Single changes to a nanobody against FliS

The target is the bacterial flagellar secretion chaperone FliS: MYKNSAASNYTTTSVSTADQGRLILICYDVAIKSCTMAKEFVQQKKHVERSKSLYKAQDAVTELMVALNMNKGGVIAKRLYSLYDYFNWRLSEANIKQDTRMIDEVLLHLKSLREAWVIAIDKVKKEKFDQAAPVQTLSFGLVG

The starting nanobody, numbered sequentially like the target rather than by an antibody scheme, is: EVQLVESGGGLVQAGGSLRLSCVASGIILSDFFMAWYRQPPGNERDWVATIILGLELYADSVKGRFTVSRDNAKNTLYLQMNSLEPEDTATYYCWDPDNKIWGQGTLVTVSS

Co-folded model of the target and the binder:
Amino acid sequence: MYKNSAASNYTTTSVSTADQGRLILICYDVAIKSCTMAKEFVQQKKHVERSKSLYKAQDAVTELMVALNMNKGGVIAKRLYSLYDYFNWRLSEANIKQDTRMIDEVLLHLKSLREAWVIAIDKVKKEKFDQAAPVQTLSFGLVG
Amino acid sequence: EVQLVESGGGLVQAGGSLRLSCVASGIILSDFFMAWYRQPPGNERDWVATIILGLELYADSVKGRFTVSRDNAKNTLYLQMNSLEPEDTATYYCWDPDNKIWGQGTLVTVSS
């Protein structure tokens, strides 16, 4: 009797350690903060600051893409890669069009995905404490 | 062969309701991410609603009036649109990022 959640299963297969999970959440936080700042700069008509903030958001999303293990992640890694690639494209469009609605679209999706990763990271912590050992195939800052 | 087909559009008066369908063929609709977009005449494509990881997200302009849902048995994504306004006039598309495909679109016209 399992309450099967595609979201829960999807995220838990991508995280195996608390340190790697923390790095994932840091990248999400950078992207979210940078998008929030970019919206303000659009409204203030601060073009250089807008572009810098959107590039920083895109860099954080790119870090998430690079960290994906396409060989071990299977369909889940491909789906995340495609979605992150779309976010980066959409942020480029937002920069060109100076359109806060496009930024909001990406921002809302990033917040929702972050919540899913928090759940997955908590599961990994609980399973590691109970000596279950799901293995993370992704790594930020430790790919070396 | 692999395609998304929207239907259910049409002419409706302000305050009315429509239900759009997006049927996938050649693929199974993703449980991960499916979205509705709309393109008003002469404008860029706007995000409307997403079903992602079992959650529903809505653009501010449609929140409370539109509901996205899916029926896995029918391989179909739905958009229930209530309290329609003339500003909702657009061609509505569903989008599947996994396969990088858009549907053909269905025109919704809301008259005042």
């Amino acid at each position: 009797m399992y309450k099967n959640s595609a979201a829960s299963n999807y995220t838990t297969t991508s995280v195996s350690t608390a340190d790697q999970g923390r790095l994932i959440l840091i990248c999400y936080d950078v992207a979210i903060k940078s998008c929030t700042m970019a919206k303000e700069f659009v409204q203030q008509k601060k073009h250089v600051e807008r572009s810098k903030s959107l590039y920083k958001a895109q860099d954080a999303v790119t870090e998430l893409m690079v960290a994906l293990n396409m060989n071990k992640g299977g369909v889940i890694a491909k789906r995340l890669y495609s979605l992150y690639d779309y976010f980066n494209w959409r942020l480029s469009e937002a920069n060109i069009k100076q359109d806060t609605r496009m930024i909001d679209e990406v921002l809302l999706h990033l917040k929702s995905l972050r919540e899913a990763w928090v759940i997955a990271i908590d599961k990994v912590k609980k399973e590691k404490f109970d000596q279950a050992a799901p293995v993370q195939t992704l790594s930020f800052g430790l790919v070396g | 062969e692999v395609q998304l087909v929207e239907s259910g559009g049409g002419l409706v008066q302000a305050g009315g309701s429509l239900r759009l369908s997006c049927v996938a063929s050649g693929i199974i609709l993703s449980d991960f991410f499916m979205a509705w977009y709309r393109q008003p005449p002469g404008n860029e494509r706007d995000w409307v609603a997403t079903i992602i990881l079992g959650l529903e997200l809505y653009a501010d302009s449609v929140k409370g009036r539109f509901t996205v849902s899916r029926d896995n048995a029918k391989n179909t994504l739905y958009l229930q649109m209530n309290s329609l306004e003339p500003e909702d006039t657009a061609t509505y598309y569903c989008w599947d990022p996994d396969n990088k495909i858009w549907g053909q679109g269905t025109l919704v016209t809301v008259s005042s």

Every structure and outcome here is computed by structure prediction, and no binding has been measured.

Step 1. Each step is compared with the template, the best design so far, which at first is the starting nanobody. What is the expected affinity change for the I52T variant?

Prediction: A decrease. In the template, Ile52 of the binder's CDR2 loop rests against the target's Leu113. With threonine there, the complex cannot be modelled with confidence, so there are no reliable new contacts to compare. Threonine is smaller and carries a hydroxyl, and probably makes a poorer partner for a leucine. Ile52 stays.

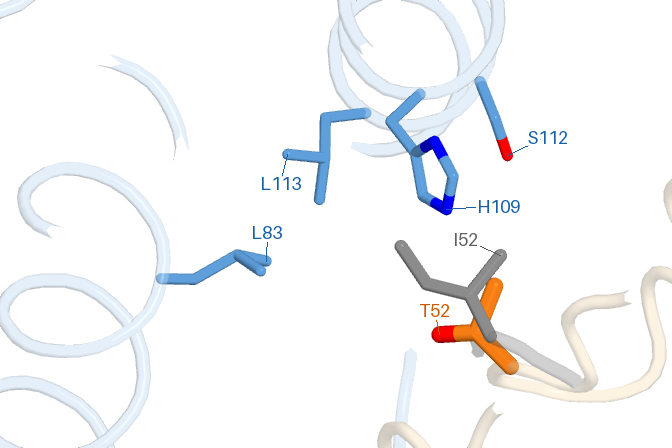
I52T laid onto the template's pose, with the old side chain in gray, the new one in orange and the target's Leu83, His109, Ser112 and Leu113 in blue. Dashes in these pictures mark polar contacts in a single prediction; some don't hold up in repeat predictions, and the text doesn't count them.

Step 2. What is D98E predicted to do to the strength of the complex?

Prediction: It weakens it. Asp98, in the binder's CDR3, lies against the target's Arg79 and forms a salt bridge with it. Glutamate keeps the negative charge but adds a methylene group, and the variant's placement on the target becomes uncertain. The likely lesson is that this pairing depends on reach as well as charge. The template keeps Asp98.

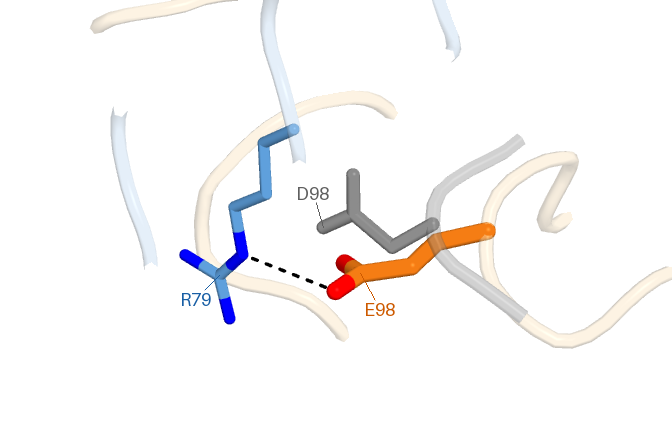
D98E beside the target's Arg79.

Step 3. How should the P97R variant rank against the template in predicted binding?

Prediction: Below it. Pro97 of CDR3 only grazes the target's Ser82, and the arginine variant yields no dependable binding geometry. A residue with little contact can still matter, because proline restricts the backbone and may help position the binder's neighbouring Asp98. A long, positive side chain could also be hard to accommodate here. The change is dropped.

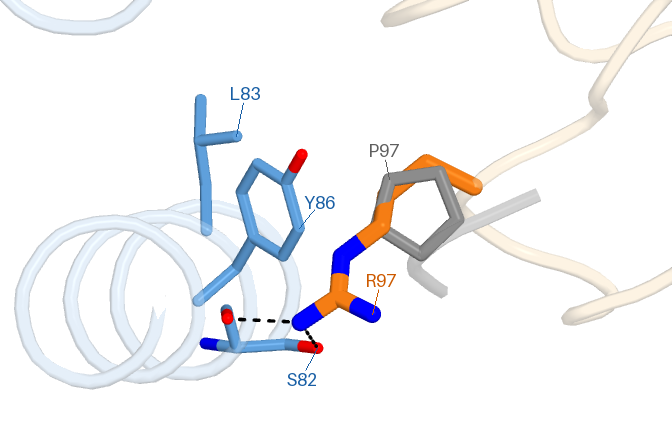
P97R with the target's Ser82, Leu83 and Tyr86.

Step 4. In what direction, if any, is F32Y expected to move binding to the target?

Prediction: Downward. Phe32, in CDR1, sits against the target's Arg79, Leu80 and Leu83. Tyrosine adds only a hydroxyl, yet the modelled arrangement of the two proteins is no longer trustworthy. Plausibly the leucines form a greasy patch that has little room for a polar tip on the ring. Phe32 remains.

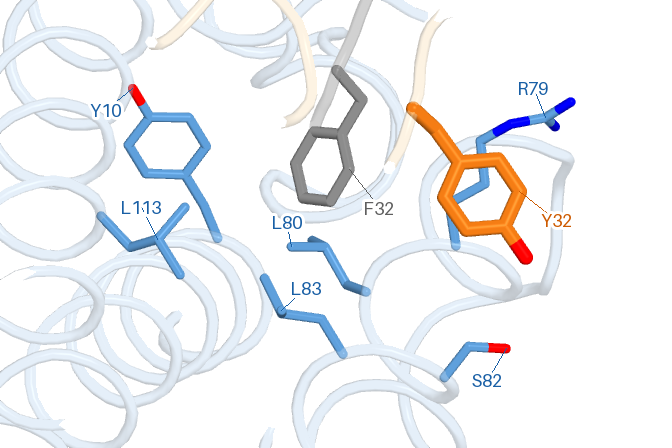
F32Y among target residues including Arg79, Leu80 and Leu83.

Step 5. What affinity change is expected for the F33M variant?

Prediction: A decrease. The ring of CDR1's Phe33 contacts both Leu83 and His109 of the target. Methionine is also hydrophobic, but it is flexible and has no flat face, and the variant cannot be placed reliably. This suggests that the site calls for the shape of a ring as well as nonpolar character. The template is unchanged.

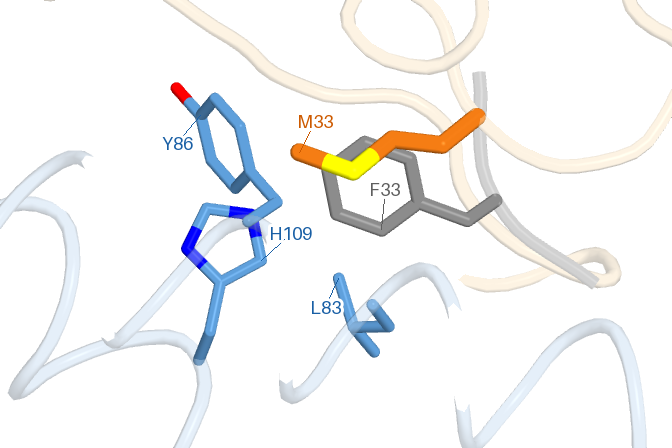
F33M with the target's Leu83, Tyr86 and His109.

Step 6. What does N99Y do to the modelled strength of the complex?

Prediction: It strengthens it greatly. Neither asparagine nor tyrosine at this CDR3 position keeps a consistent contact with the target, so the contacts do not explain the gain. The larger side chain might steady the loop that presents the binder's Trp95 and Asp98, but that is conjecture. The N99Y variant becomes the template.

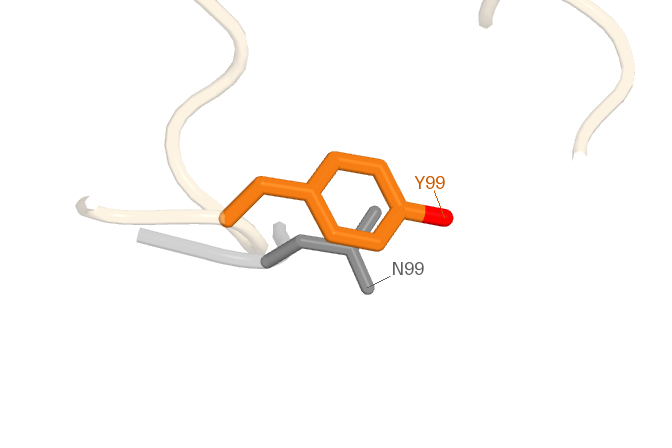
N99Y, with no target residue near enough to be drawn.

Step 7. Where should the F32D variant rank against the template in expected binding?

Prediction: Far below it. In this template the binder's Phe32 nestles against the target's Leu80 and Leu83. With aspartate, no credible model of the complex emerges. Although the target's Arg79 is nearby and could in principle pair with an acid, the change removes the ring and brings a charge to the leucines, which probably costs far more than any pairing returns. Phe32 is retained.

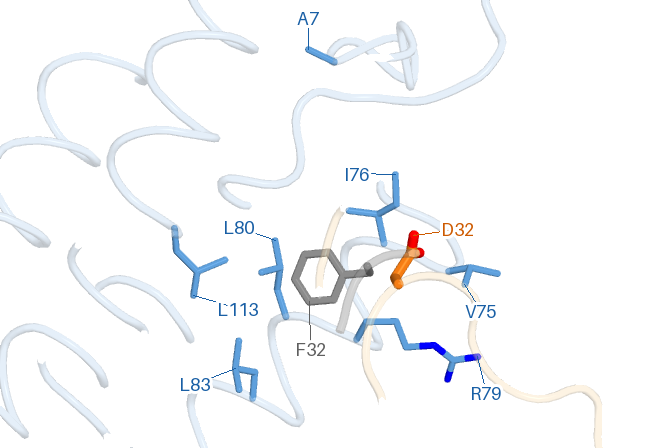
F32D among target residues including Ile76, Arg79, Leu80 and Leu83.

Step 8. In what direction, if any, would I52L move predicted binding?

Prediction: Upward. The binder's Leu52 meets the target's Leu113, just as isoleucine did. The two side chains have the same size and similar hydrophobicity, but leucine branches one carbon farther from the backbone, which may give a more comfortable fit. Elsewhere, the binder's Asp98 gains a hydrogen bond to the target's Ser82, though its share in the improvement is unclear. I52L joins N99Y in the template.

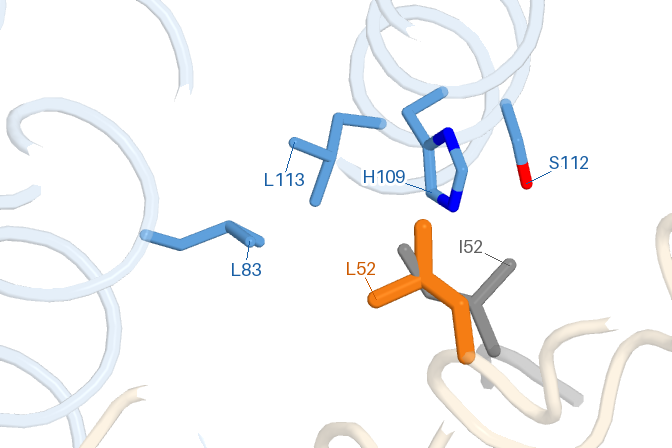
I52L with the target's Leu83, His109, Ser112 and Leu113.

Step 9. What is the expected affinity change for the F32K variant?

Prediction: A large decrease. The binder loses the ring that covers the target's Arg79, Leu80 and Leu83, and the lysine variant has no well-defined position on the target. A positive charge is likely to be unwelcome beside both the leucines and the arginine. Since aspartate and tyrosine also do poorly, the common problem seems to be polarity in a nonpolar site. The change is discarded.

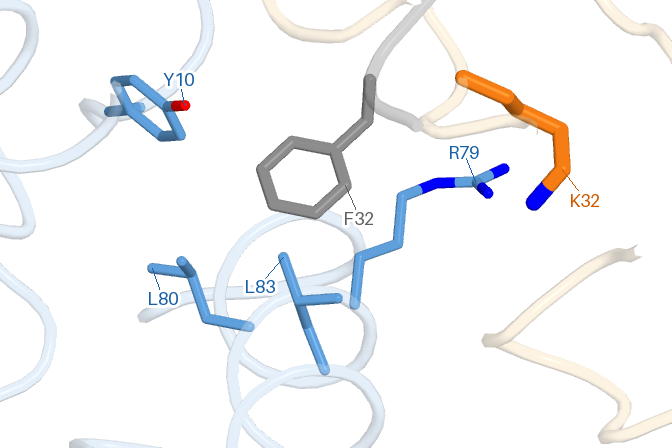
F32K laid onto the template's pose, with the target's Tyr10, Arg79, Leu80 and Leu83.

Step 10. What is T50S expected to do to the strength of the complex?

Prediction: It strengthens it. Thr50 of CDR2 touches the target's His109 and hydrogen bonds to it, and serine preserves both interactions. The contacts therefore offer no direct explanation. The hydroxyl appears to be the useful part, and shedding the methyl group may ease crowding around the histidine. T50S is carried forward with I52L and N99Y.

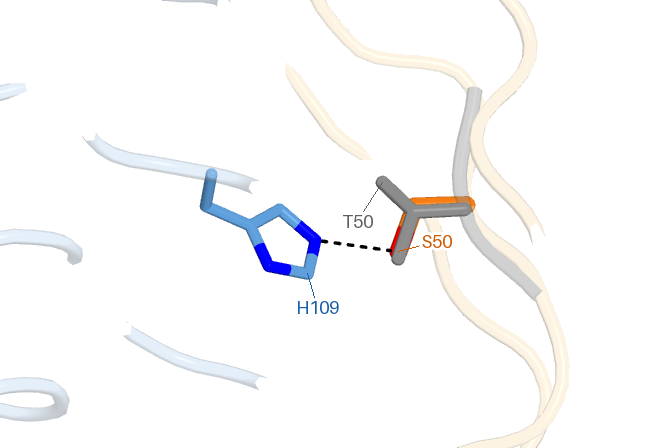
T50S beside the target's His109.

Step 11. How should the D96M variant rank against the template in modelled binding?

Prediction: About level with it. Asp96 of CDR3 only brushes the target's Arg79, and methionine finds no lasting contact, so this side chain seems to contribute little. The hydrogen bond from the binder's Asp98 to the target's Ser82 also disappears without evident cost, which argues against crediting it with the gain in step 8. The template keeps Asp96.

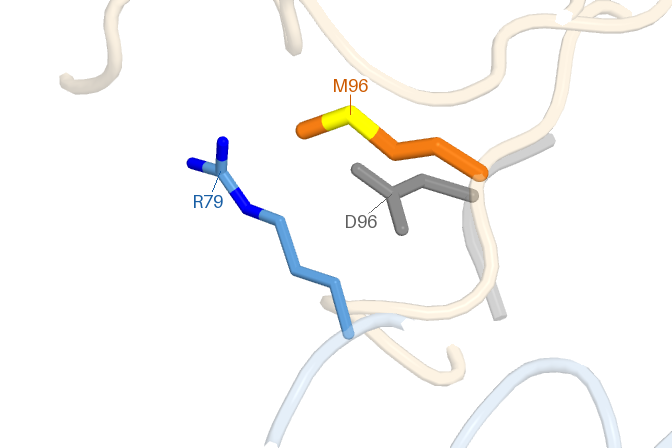
D96M near the target's Arg79.

Step 12. Which way, if any, is L52F predicted to move binding?

Prediction: Sharply downward. The binder's Leu52 lies against the target's Leu113, while phenylalanine reaches both Leu113 and His109. Over in CDR1, Ser30 loses a hydrogen bond that it makes to the target's Arg79 in the template. Touching more of the target does not ensure a better fit, and the rigid ring may be too bulky to let the rest of the binder settle. Leu52 stays.

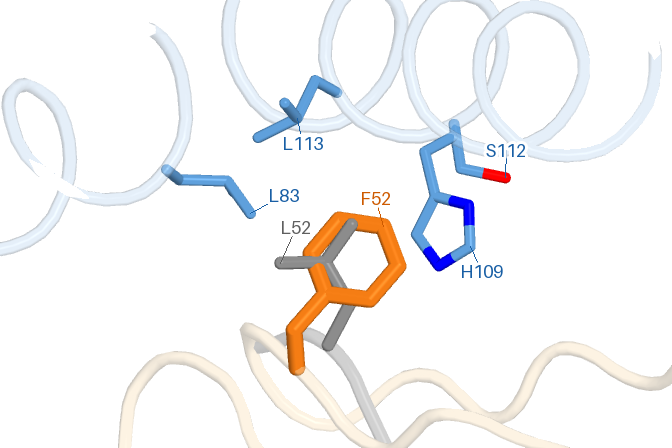
L52F with the target's Leu83, His109, Ser112 and Leu113.

Step 13. What affinity change is expected for the L52W variant?

Prediction: A large decrease. Tryptophan keeps leucine's contact with the target's Leu113 and extends to Leu80, and the binder shifts on the target. The bond from the binder's Ser30 to Arg79 is again lost, and its framework residue Glu44 trades one like-charged target neighbour, Glu93, for another, Asp99. With threonine, phenylalanine and tryptophan all faring poorly, position 52 appears to need a medium-sized aliphatic side chain. The template keeps leucine.

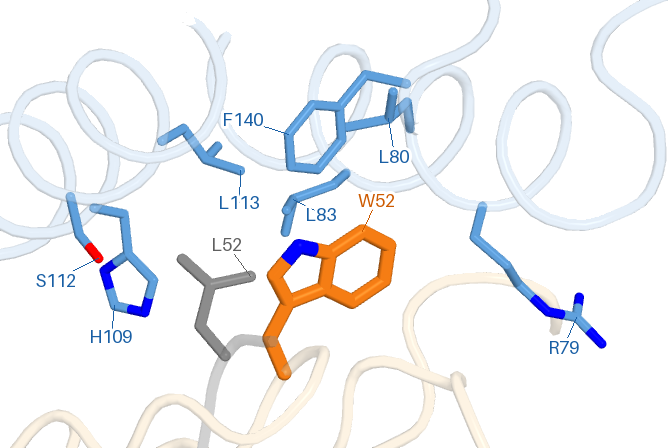
L52W among target residues including Leu80, Leu83, His109 and Leu113.

Step 14. What does F32Y do to the predicted strength of the complex when made in the current template, which carries T50S/I52L/N99Y?

Prediction: It weakens it greatly. This time the variant's contacts can be examined. The binder's Phe32 lies against the target's Arg79, Leu80 and Leu83, whereas Tyr32 keeps its packing only with Arg79 and hydrogen bonds to the backbone of Arg79 and Leu80. The new polar bonds apparently do not make up for the lost nonpolar contact with the leucines, in keeping with the other changes at this position. Phe32 is kept.

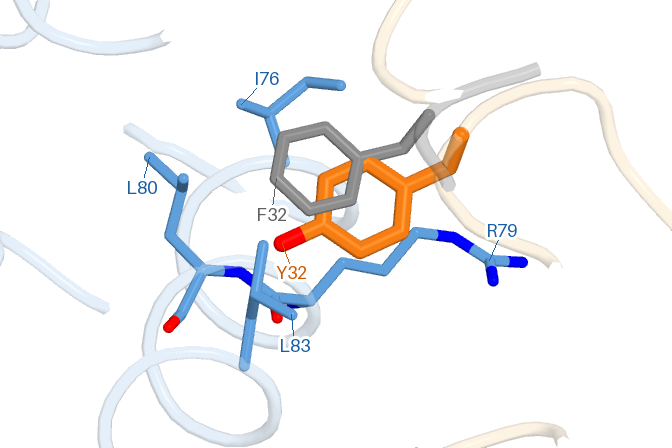
F32Y with the target's Ile76, Arg79, Leu80 and Leu83.

Step 15. Where should the S30W variant rank against the template in expected binding?

Prediction: Roughly level with it. Ser30 of CDR1 hydrogen bonds to the target's Arg79, and tryptophan merely skims that residue. Tolerance of so large a change suggests a position at the rim of the interface, with room to spare. It also suggests that losing the Ser30 bond is not the main cause of the declines in steps 12 and 13. The change is not adopted.

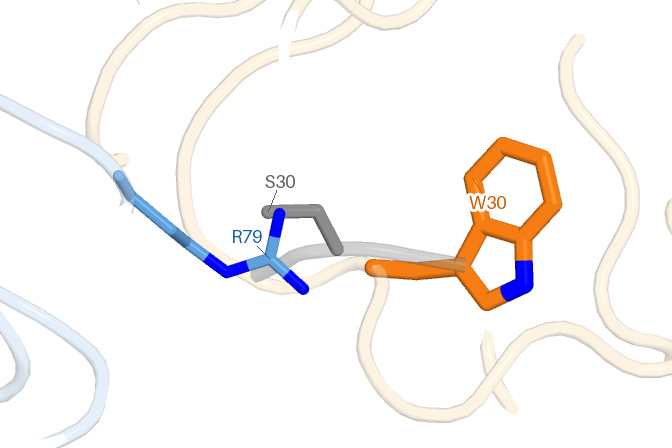
S30W beside the target's Arg79.

Step 16. In what direction, if any, would L55K move computed binding to the target?

Prediction: Upward. Leu55 of CDR2 makes only glancing contact with the target's Ser112, while lysine forms a salt bridge with the target's Glu115. The gain probably comes from replacing an underused hydrophobic side chain with one long enough to reach an opposite charge. L55K enters the template.

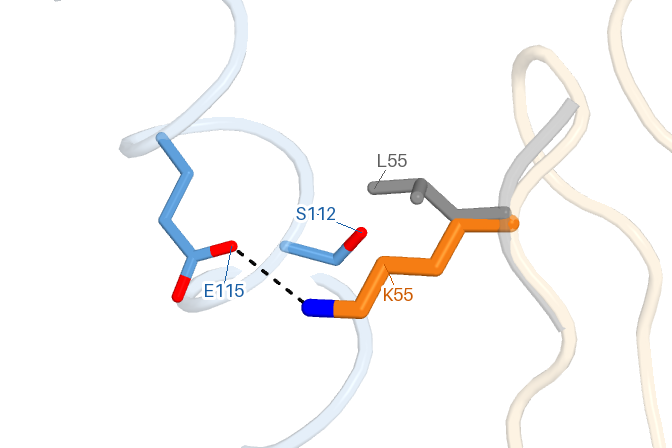
L55K with the target's Ser112 and Glu115.

The best design overall is T50S/I52L/L55K/N99Y. It is predicted to bind far better than the starting nanobody, and its interface is modelled with confidence.

Its sequence is: EVQLVESGGGLVQAGGSLRLSCVASGIILSDFFMAWYRQPPGNERDWVASILLGKELYADSVKGRFTVSRDNAKNTLYLQMNSLEPEDTATYYCWDPDYKIWGQGTLVTVSS

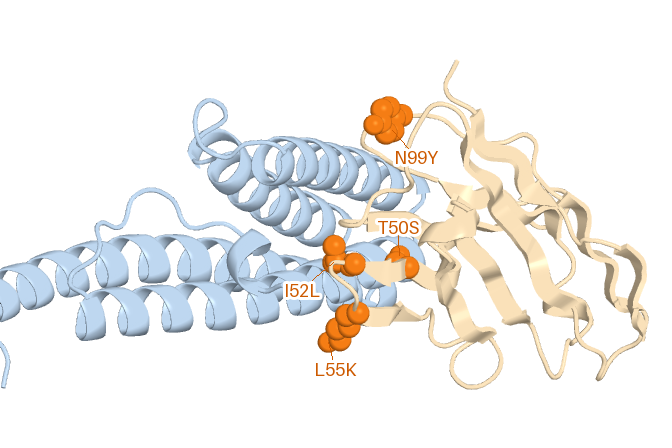
The whole final complex, with the target in pale blue, the binder in pale orange and the side chains that differ from the start as orange spheres.

On this helical face of FliS, the predictions favor closely fitted nonpolar side chains against Leu80, Leu83, His109 and Leu113. On the binder, that means phenylalanine at positions 32 and 33 and leucine at 52, with a small hydroxyl-bearing serine at 50 to bond with the histidine. They also favor well-placed charges: the short Asp98 for the target's Arg79, and Lys55 for its Glu115. In CDR3 they favor keeping Pro97 and installing Tyr99, although the benefit of the tyrosine is unexplained. Binder positions 30 and 96 tolerate the changes tried.

Other modelled contacts help carry the interface but are not tested here. The binder's Tyr37 and Trp95 meet the target's Tyr86, its Trp47 lies against Glu105, Leu108 and His109, and its Leu57 rests on His109 and Ser112. The binder's Glu44, Asp46 and Lys100 form salt bridges with the target's Lys97, Arg101 and Asp85, respectively.

The predictions weigh against polar or charged groups at binder position 32, methionine in place of the ring at 33, a small polar or bulky aromatic residue at 52, arginine at 97 and a longer acid at 98. Above all, they favor preserving the nonpolar fit against the target's leucines, even where a change offers extra hydrogen bonds or a larger side chain.